# Nanobody Mutations at the Surface of the Ribonuclease P Protein Component

The target is the ribonuclease P protein component from Chloroflexota; the sequence may be one domain of it.

Target sequence: MQSRFRLSEDKRFAEIHREGLSVANRLLVVRVLQNGLSHNRYAFMVSKRLGNAVTRNKIRRRLREVVRNTRVTTGWDAVFIVRKGAEFADFTALRQSAQNVLDRANILDEHSEKETL

Starting nanobody, numbered sequentially along the chain as shown: DVQLVESGGGLVQPGGSLRLSCAYSGSIYSGSWMDWYRQAPGKERELVAGIPLRGPLSADSTNYADSVKGRFTISRDSAKNTVYLQMNSLKPEDTAVYYCNAEIFYFFKPYDYWGQGTQVTVSS

Folding the sequences together gives this model.
Amino acid sequence: MQSRFRLSEDKRFAEIHREGLSVANRLLVVRVLQNGLSHNRYAFMVSKRLGNAVTRNKIRRRLREVVRNTRVTTGWDAVFIVRKGAEFADFTALRQSAQNVLDRANILDEHSEKETL
Amino acid sequence: DVQLVESGGGLVQPGGSLRLSCAYSGSIYSGSWMDWYRQAPGKERELVAGIPLRGPLSADSTNYADSVKGRFTISRDSAKNTVYLQMNSLKPEDTAVYYCNAEIFYFFKPYDYWGQGTQVTVSS
Repeated sequence: MQSRFRLSEDKRFAEIHREGLSVANRLLVVRVLQNGLSHNRYAFMVSKRLGNAVTRNKIRRRLREVVRNTRVTTGWDAVFIVRKGAEFADFTALRQSAQNVLDRANILDEHSEKETL
Repeated sequence: DVQLVESGGGLVQPGGSLRLSCAYSGSIYSGSWMDWYRQAPGKERELVAGIPLRGPLSADSTNYADSVKGRFTISRDSAKNTVYLQMNSLKPEDTAVYYCNAEIFYFFKPYDYWGQGTQVTVSS
């Protein structure tokens, strides 16, 4: 994922923690907050309890791939927090989990007329 | 800190029912999750069911171990800060100490909290 699509600023993480909407399922939590930009920014929090660096980077890489191939509404910061058990999930399970929390956060872009209100 | 207290365990005959409760206190954030685990003598602790502590519920919000699907139901009462595990059609194989476990994400770091457990014994 290119650097402009990455969240890295501590002040912004504090805002997302304080003000973001959180959605959870078995494998993931997502916290989302509008950013006012013309693009989305992402962070993937993978705890050291989930494995060594190879295992954690594999989870991050898979989630980056899911996000890259998912049509998310523009102007959102999203922090994915990986829950225990995700280290044993295959790619299909992670993709379905990520799409589920993004859908329930109401930030998926369907590109039909948006009557989501 | 989060504190968890299980209750509702006991002795029951095969085919019977019990309802376990997990009362929680402390700071609960959006995205927090509650699991029931169980551990039988000589076995590893295993996941039984899970539910989010906040937000709307749908059929895909909860999960169950294959061994309990159709027999156990996880639910919550947010006004009472309590999660329930309704256990029907109990079998001797369900005999275990049942633990509730909360996974709380504070500032994107995970914290796990465990109750002390409640004994369920399925025996004639």

Every structure and outcome below is a structure prediction model's view of the interface, not a laboratory result.

## Asn101His/Tyr106Arg

This variant carried two mutations in CDR3, Asn101His and Tyr106Arg. It was a much poorer predicted binder than the starting nanobody, which remained the current lead. In the lead, Asn101 hydrogen-bonded to the target's Lys84, while Tyr106 made only slight contact with the target's His17. With both residues replaced, the model found no placement it could trust, so no new contacts can be read. Arginine is charged and lacks tyrosine's aromatic ring, which may have suited the neighborhood of His17 badly, but the two mutations were not separated.

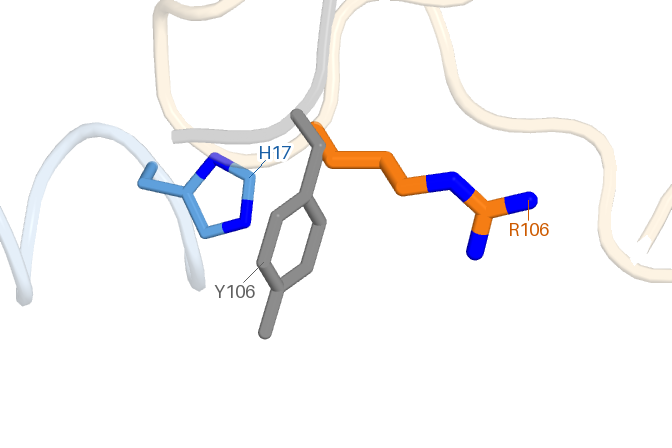
Close-up of Tyr106Arg near the target's His17, with the old side chain in gray, the new one in orange and target residues in blue. These views use one predicted model apiece and draw its polar contacts as dashes; the text counts only contacts that most of the models share.

## Phe105Asp

Here one CDR3 residue changed, Phe105 to aspartate. The mutation was predicted to weaken binding greatly, and the lead stayed as it was. Phe105 had rested against the target's Val29, Ile81 and Arg83. The variant gave no reliable pose, so the fate of those contacts is unknown. A plausible reason is that a small, charged side chain could not replace the nonpolar surface that phenylalanine offered to Val29 and Ile81.

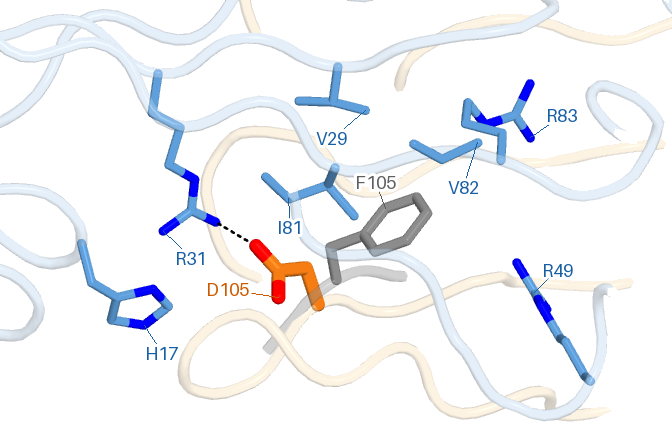
Close-up of Phe105Asp, with the target's His17, Val29, Arg31, Arg49, Ile81, Val82 and Arg83 drawn.

## Ser30Gly

The single mutation Ser30Gly lay in CDR1. This variant was a better predicted binder and became the current lead. Ser30 had made only glancing contact with the target's Ser22 and Arg31. In the variant, the backbone of Gly30 hydrogen-bonded to Arg31. Glycine has no side chain and a flexible backbone, which may have made that closer approach easier.

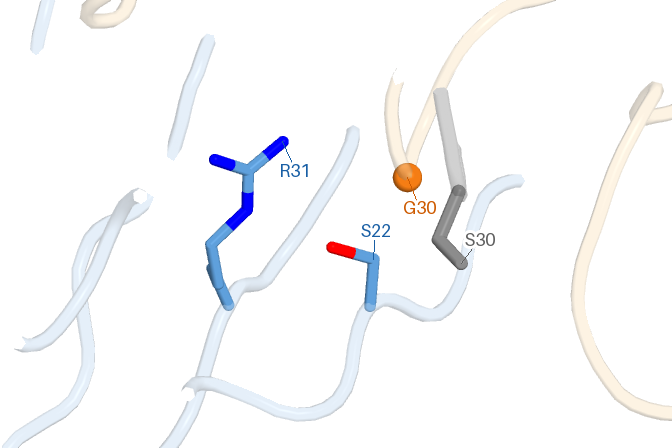
Close-up of Ser30Gly, with the target's Ser22 and Arg31 drawn.

## Gly31Asp/Phe107Asn/Phe108Val

Three mutations came together: Gly31Asp in CDR1, and Phe107Asn and Phe108Val in CDR3. The combination was a poorer predicted binder than the current lead, which was kept. Gly31 had only brushed the target, whereas Asp31 gained a hydrogen bond to the target's Ser22 and a salt bridge with its Arg31.

The CDR3 changes cost contact. Phe107 had packed against the target's Ala14 and His17; Asn107 met Phe13 instead, though its backbone still bonded to His17 and now also to Arg31. Phe108 had filled a pocket formed by Phe13, Ile16, His17, Arg31, Met45, Val79 and Ile81, of which Val108 kept only Phe13, Met45 and Ile81. Elsewhere, the Gly30 backbone bond to Arg31, a hydrogen bond from the binder's Ser61 to Arg104, and packing of the binder's Glu103 on Lys84 were lost. The smaller side chains at 107 and 108 probably left the surface less well filled, but no single mutation can be blamed.

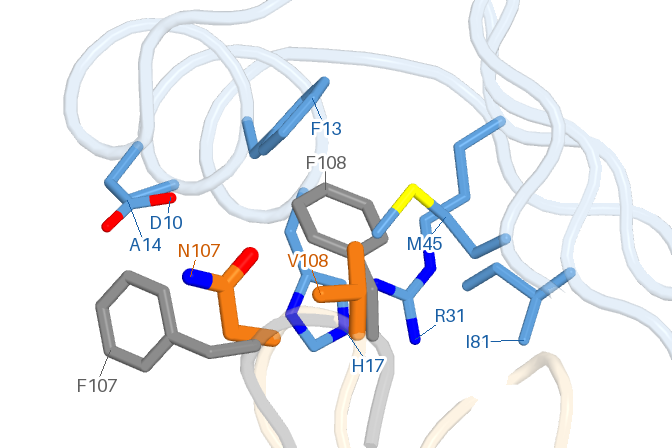
Close-up of Phe108Val and Phe107Asn, with the target's Asp10, Phe13, Ala14, His17, Arg31, Met45 and Ile81 drawn.

## Tyr106Trp

This variant changed only Tyr106, in CDR3, to tryptophan. Predicted binding was essentially unchanged, and the current lead stayed in place. Tyr106 had touched the target's His17 lightly; Trp106 lay against it more fully. The larger aromatic ring evidently fitted there, but the extra contact brought no clear predicted benefit by itself.

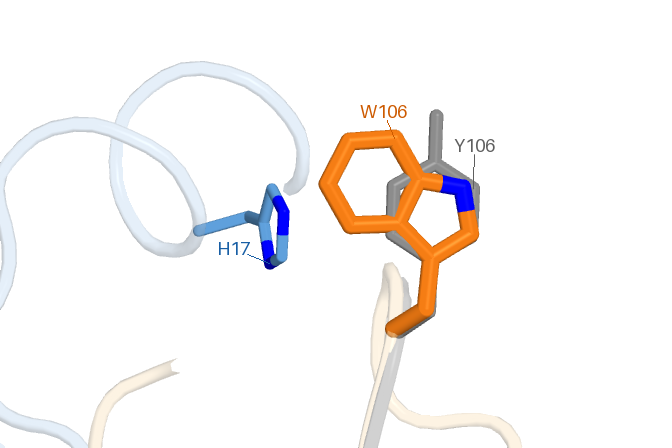
Close-up of Tyr106Trp, with the target's His17 drawn.

## Gly55Ser

One CDR2 residue changed, Gly55 to serine. The variant was a poorer predicted binder, so the lead did not change. Gly55 had no lasting contact with the target, and Ser55 came only lightly near the target's Ser22, Val23 and Ala24. These contacts do not explain the loss.

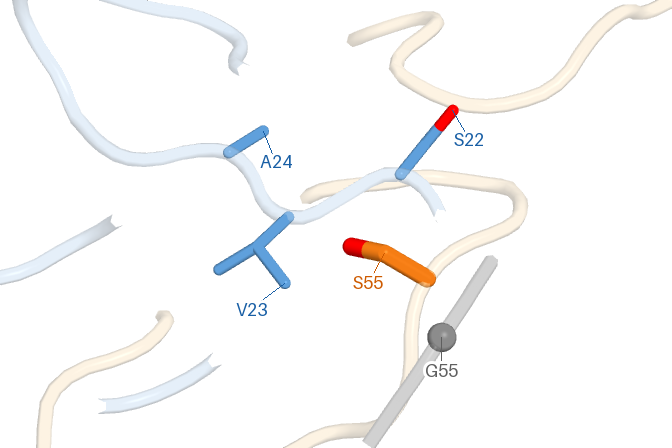
Close-up of Gly55Ser, with the target's Ser22, Val23 and Ala24 drawn.

## Pro52Asp

The mutation Pro52Asp also fell in CDR2. It was predicted to weaken binding by a wide margin, and the current lead was retained. Pro52 had grazed the target's Ala24. In the variant the whole nanobody sat differently on the target, with Asp52 only grazing Arg83. An acidic residue near an arginine might sound favorable, yet no salt bridge formed. The contacts alone do not show why the placement moved.

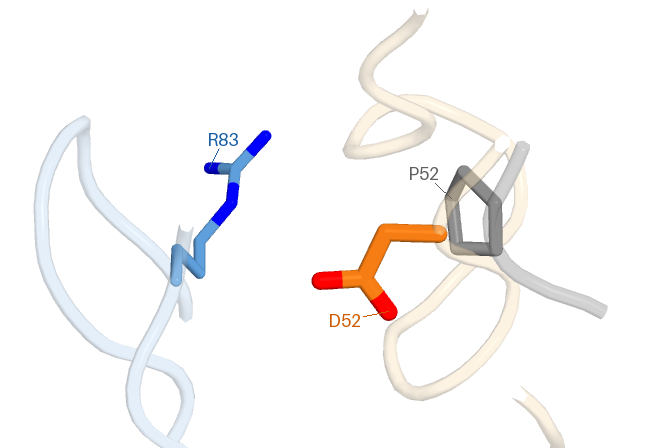
Close-up of Pro52Asp, with the old binder laid onto the new pose and the target's Arg83 drawn.

## Arg54Gly/Pro110Ala

This variant paired Arg54Gly in CDR2 with Pro110Ala in CDR3. Together they made a much poorer predicted binder, and the lead was unchanged. Arg54 had no stable contact with the target, while Pro110 packed against the target's Ser47 and Arg49. The model offered no dependable pose for the variant. Alanine's smaller side chain may have covered less of the surface near position 110, but the effect of losing Arg54 cannot be separated from it.

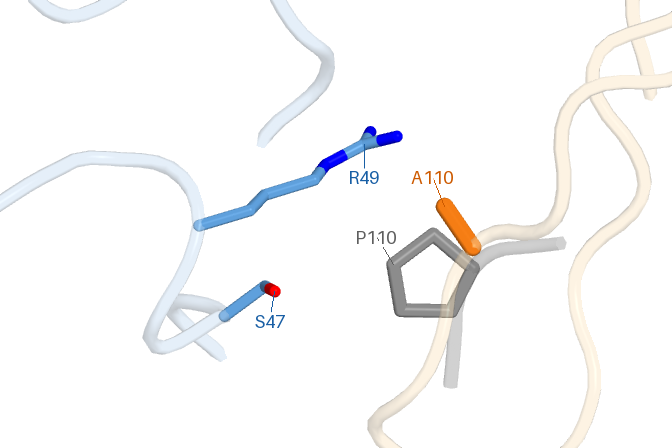
Close-up of Pro110Ala, with the variant laid onto the earlier design's pose and the target's Ser47 and Arg49 drawn.

## Phe108Val/Pro110His

Two CDR3 residues changed, Phe108 to valine and Pro110 to histidine. The pair was predicted to weaken binding severely, leaving the current lead in place. Phe108 had been buried among the target's Phe13, Ile16, His17, Arg31, Met45, Val79 and Ile81, and Pro110 had lain against Ser47 and Arg49. No trustworthy arrangement emerged for the variant. Valine has less bulk than phenylalanine to fill that pocket, a likely contributor, although the histidine could have mattered as well.

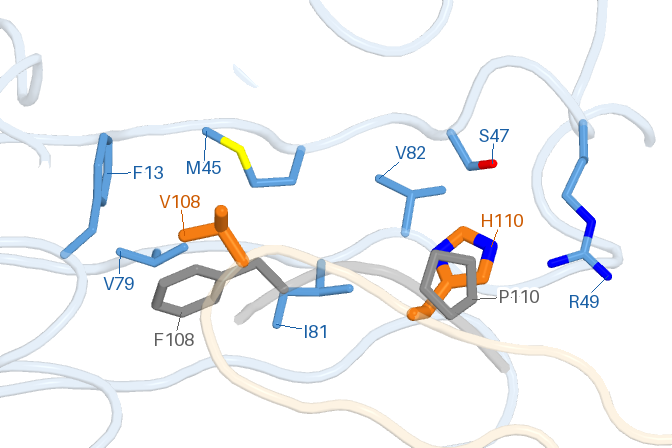
Close-up of Phe108Val and Pro110His, with the target's Phe13, Met45, Ser47, Arg49, Val79, Ile81 and Val82 drawn.

## Ser58Val/Phe107Ile

Ser58Val in CDR2 was combined with Phe107Ile in CDR3. The result was a poorer predicted binder than the current lead, which carried on. Position 58 made the same faint contact with the target's Arg104 before and after. Ile107 kept its backbone hydrogen bond to the target's His17 and still packed there, but lost Phe107's contact with Ala14. The binder's Ser61 also lost its hydrogen bond to Arg104. Isoleucine is nonpolar but not aromatic, so the missing ring may have counted against it; the pairing leaves this uncertain.

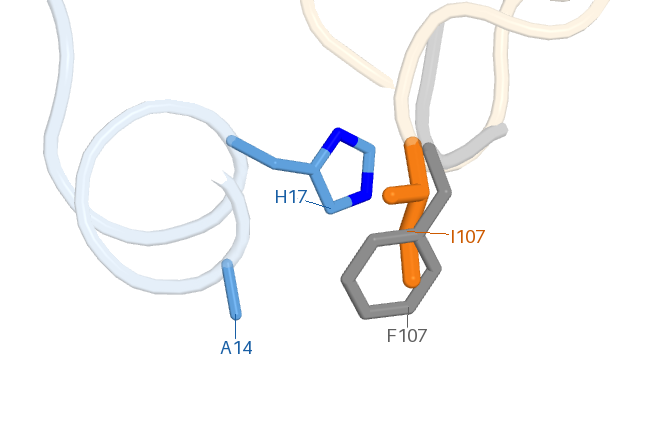
Close-up of Phe107Ile, with the target's Ala14 and His17 drawn.

## Tyr29Phe

The only mutation was Tyr29Phe, in CDR1. It left predicted binding about the same, and the lead was not replaced. Tyr29 had packed against the target's His17, whereas Phe29 touched His17 and Arg31 only lightly. The two side chains differ by one hydroxyl group, which seems to have been dispensable here.

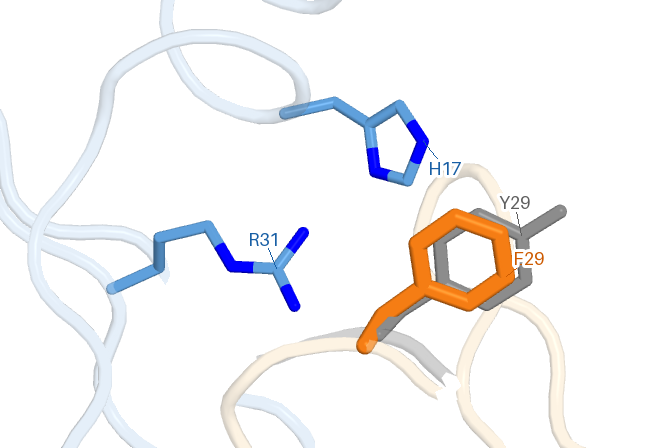
Close-up of Tyr29Phe, with the target's His17 and Arg31 drawn.

## Phe105Ser/Pro110Leu

This variant joined two CDR3 mutations, Phe105Ser and Pro110Leu. It was a poorer predicted binder, and the current lead remained. Ser105 exchanged Phe105's packing on the target's Val29, Ile81 and Arg83 for a hydrogen bond to Arg31. Leu110 left Ser47 and Arg49, the neighbors of Pro110, and settled against Ile81 and Arg83. The binder's Glu103 gained a salt bridge with Lys84 but no longer packed on it, and Ser61 lost its bond to Arg104. Small, polar serine probably made a poor substitute for phenylalanine beside Val29 and Ile81, though this variant alone cannot divide the blame.

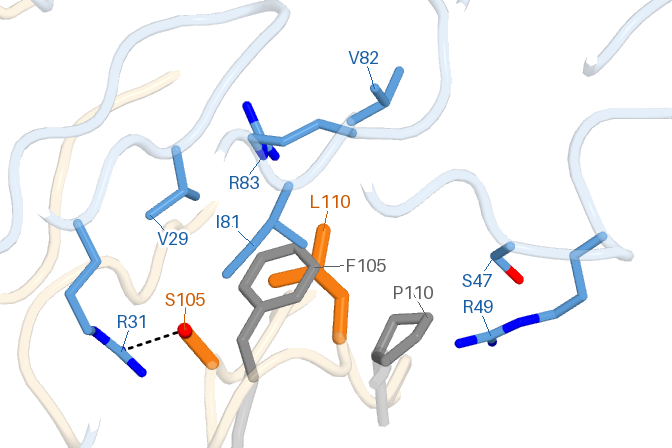
Close-up of Phe105Ser and Pro110Leu, with the target's Val29, Arg31, Ser47, Arg49, Ile81, Val82 and Arg83 drawn.

## Tyr29Phe/Pro110Leu

Tyr29Phe in CDR1 came together with Pro110Leu in CDR3. The variant was a better predicted binder and became the current lead. Phe29 packed against the target's His17, as Tyr29 had. Leu110 moved from Pro110's neighbors, Ser47 and Arg49, to Ile81 and Arg83.

Around them, the Gly30 backbone bond shifted from the target's Arg31 to its Ser22, the binder's Tyr37 packed against Lys84, and Glu103 gained a salt bridge with Lys84. Ser61 lost its bond to Arg104, and Phe105 its contact with Arg83. Since Tyr29Phe alone had made no real difference, the gain appears to depend on Leu110, whose nonpolar side chain suits Ile81.

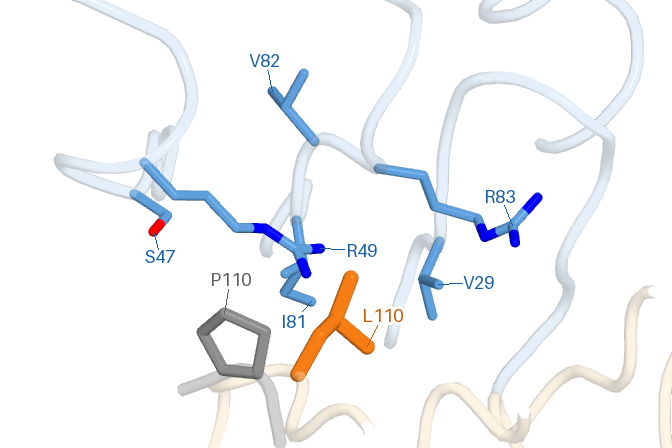
Close-up of Pro110Leu, with the target's Val29, Ser47, Arg49, Ile81, Val82 and Arg83 drawn.

## Glu103Arg/Asp112Ile

Two acidic CDR3 residues changed, Glu103 to arginine and Asp112 to isoleucine. This was a much poorer predicted binder, and the current lead stood. Glu103 had formed salt bridges with the target's Arg49, Arg83 and Lys84, and Asp112 with Arg49 and Lys84. The variant had no credible pose. The likely reason is electrostatic: arginine would repel this basic patch, and isoleucine has no charge with which to pair. How much each mutation contributed is unknown.

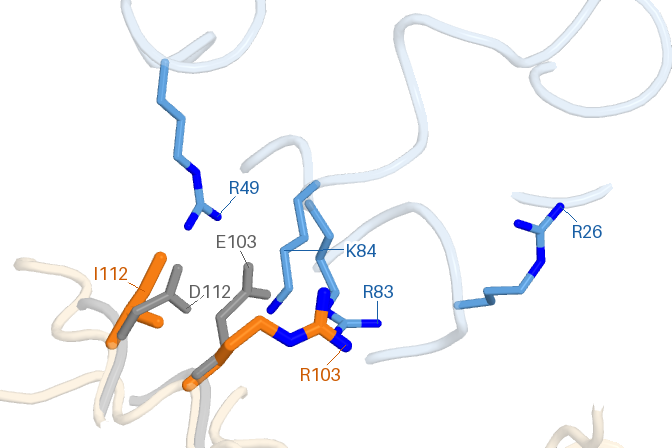
Close-up of Glu103Arg and Asp112Ile, with the variant laid onto the earlier design's pose and the target's Arg26, Arg49, Arg83 and Lys84 drawn.

## Phe107Leu/Leu110Ser

Both mutations, Phe107Leu and Leu110Ser, were in CDR3. Together they were predicted to weaken binding drastically, and the lead was kept. Phe107 had packed on the target's Ala14 and His17 and bonded to His17 through its backbone, while Leu110 had packed on Ile81 and Arg83. The model could not place the variant with confidence. Replacing nonpolar leucine with polar serine beside Ile81 may have hurt, as may the loss of the aromatic ring at 107.

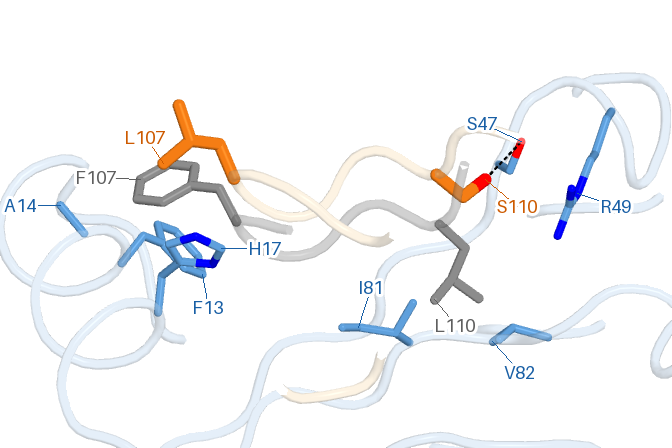
Close-up of Leu110Ser and Phe107Leu, with the target's Phe13, Ala14, His17, Ser47, Arg49, Ile81 and Val82 drawn.

## Gly31Leu/Trp33Asp/Tyr106Leu

This variant held Gly31Leu and Trp33Asp in CDR1 and Tyr106Leu in CDR3. It was a poorer predicted binder, so the current lead was unaltered. The nanobody adopted a different pose. Leu31 formed a backbone hydrogen bond to the target's Arg31, where Gly31 had only skimmed the surface. Trp33 had covered the target's Ala24, Asn25, Arg26 and Arg83; Asp33 kept only Arg83, through a salt bridge. Leu106 lost Tyr106's packing on His17. The new charge pair may not have repaid the lost aromatic surface, but the altered pose and three simultaneous changes make that tentative.

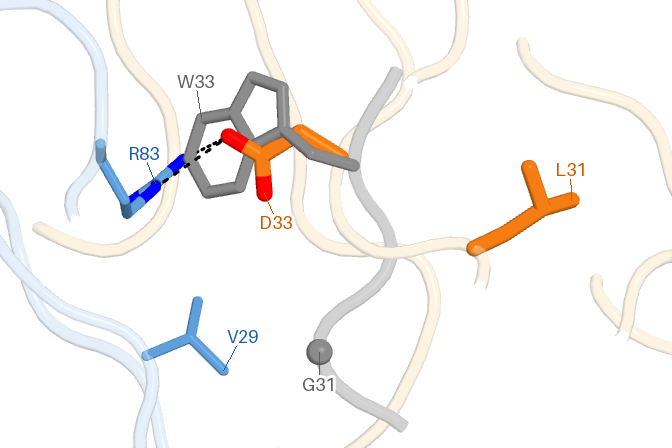
Close-up of Trp33Asp and Gly31Leu, with the old binder laid onto the new pose and the target's Val29 and Arg83 drawn.

## Gly30Ser/Phe105Val/Tyr106Trp

Three mutations appeared together: Gly30Ser in CDR1, and Phe105Val and Tyr106Trp in CDR3. The variant was a better predicted binder and became the current lead. Ser30 gave up Gly30's backbone bond to the target's Ser22 and only lightly met Ser22 and Arg31. Val105 kept Phe105's contact with Val29 but not those with Arg31 and Ile81. Trp106 packed on His17, as Tyr106 had. The listed contacts shrank rather than grew, so they do not explain the improvement, and it cannot be assigned to any one mutation.

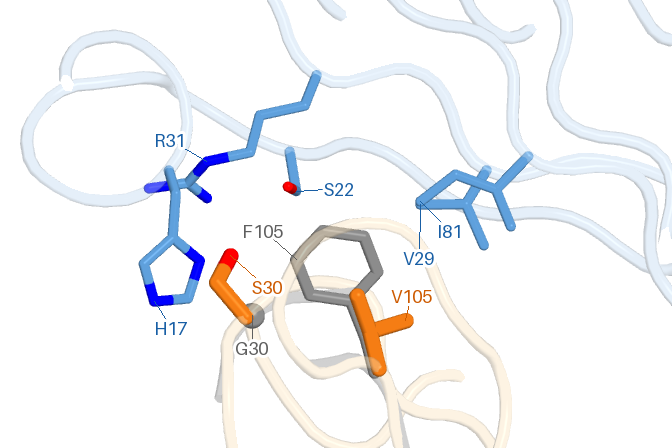
Close-up of Phe105Val and Gly30Ser, with the target's His17, Ser22, Val29, Arg31 and Ile81 drawn.

## The final design

This last lead was the best design overall, a much better predicted binder than the starting nanobody, with a confidently predicted interface. It differs from the start by Tyr29Phe, Phe105Val, Tyr106Trp and Pro110Leu; position 30 has returned to serine.

Final nanobody: DVQLVESGGGLVQPGGSLRLSCAYSGSIFSGSWMDWYRQAPGKERELVAGIPLRGPLSADSTNYADSVKGRFTISRDSAKNTVYLQMNSLKPEDTAVYYCNAEIVWFFKLYDYWGQGTQVTVSS

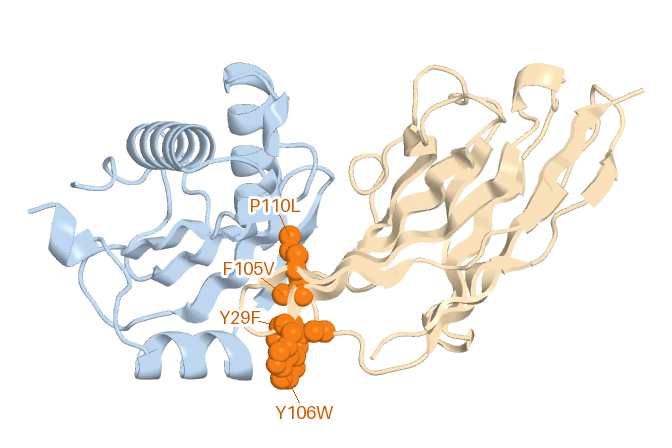
The whole final complex, with the target in pale blue, the binder in pale orange and the side chains that differ from the start as orange spheres.

## What this target wants from a binder

The predictions favor a CDR3 that is nonpolar in its middle and acidic on either side. Phe108 sits in the target's pocket of Phe13, Ile16, His17, Arg31, Met45, Val79 and Ile81, and Phe107 lies beside it against Phe13, Ala14 and His17. Every variant with a smaller residue at either position fared worse, though always with other mutations present, so keeping both phenylalanines is a sensible default rather than a proven rule.

Position 105 favors a nonpolar side chain near the target's Val29. Aspartate alone was strongly unfavorable, serine appeared in a poorer variant, and valine was accepted in a better one, so an aromatic ring is not essential. Position 110 favors leucine against Ile81 and Arg83; alanine, histidine and serine there all appeared in much poorer combinations. Position 106 accepts tyrosine or tryptophan against His17, while arginine and leucine occurred only in poorer variants.

The target's basic patch of Arg49, Arg83 and Lys84 calls for acidic partners, supplied by Glu103, Asp112 and Asp35 in CDR1. Reversing or removing the charge at 103 and 112 together was heavily penalized. Yet acidity is not welcome everywhere, as Asp52 and Asp105 showed.

In CDR1, Trp33 is worth keeping for its broad cover of Ala24, Asn25, Arg26 and Arg83, and position 29 tolerates tyrosine or phenylalanine. Position 30 gives no firm lesson, since glycine and serine each featured in an improvement. In CDR2, Pro52 and Gly55 are best left alone: they touch the target little or not at all, yet changing either one was predicted to weaken binding.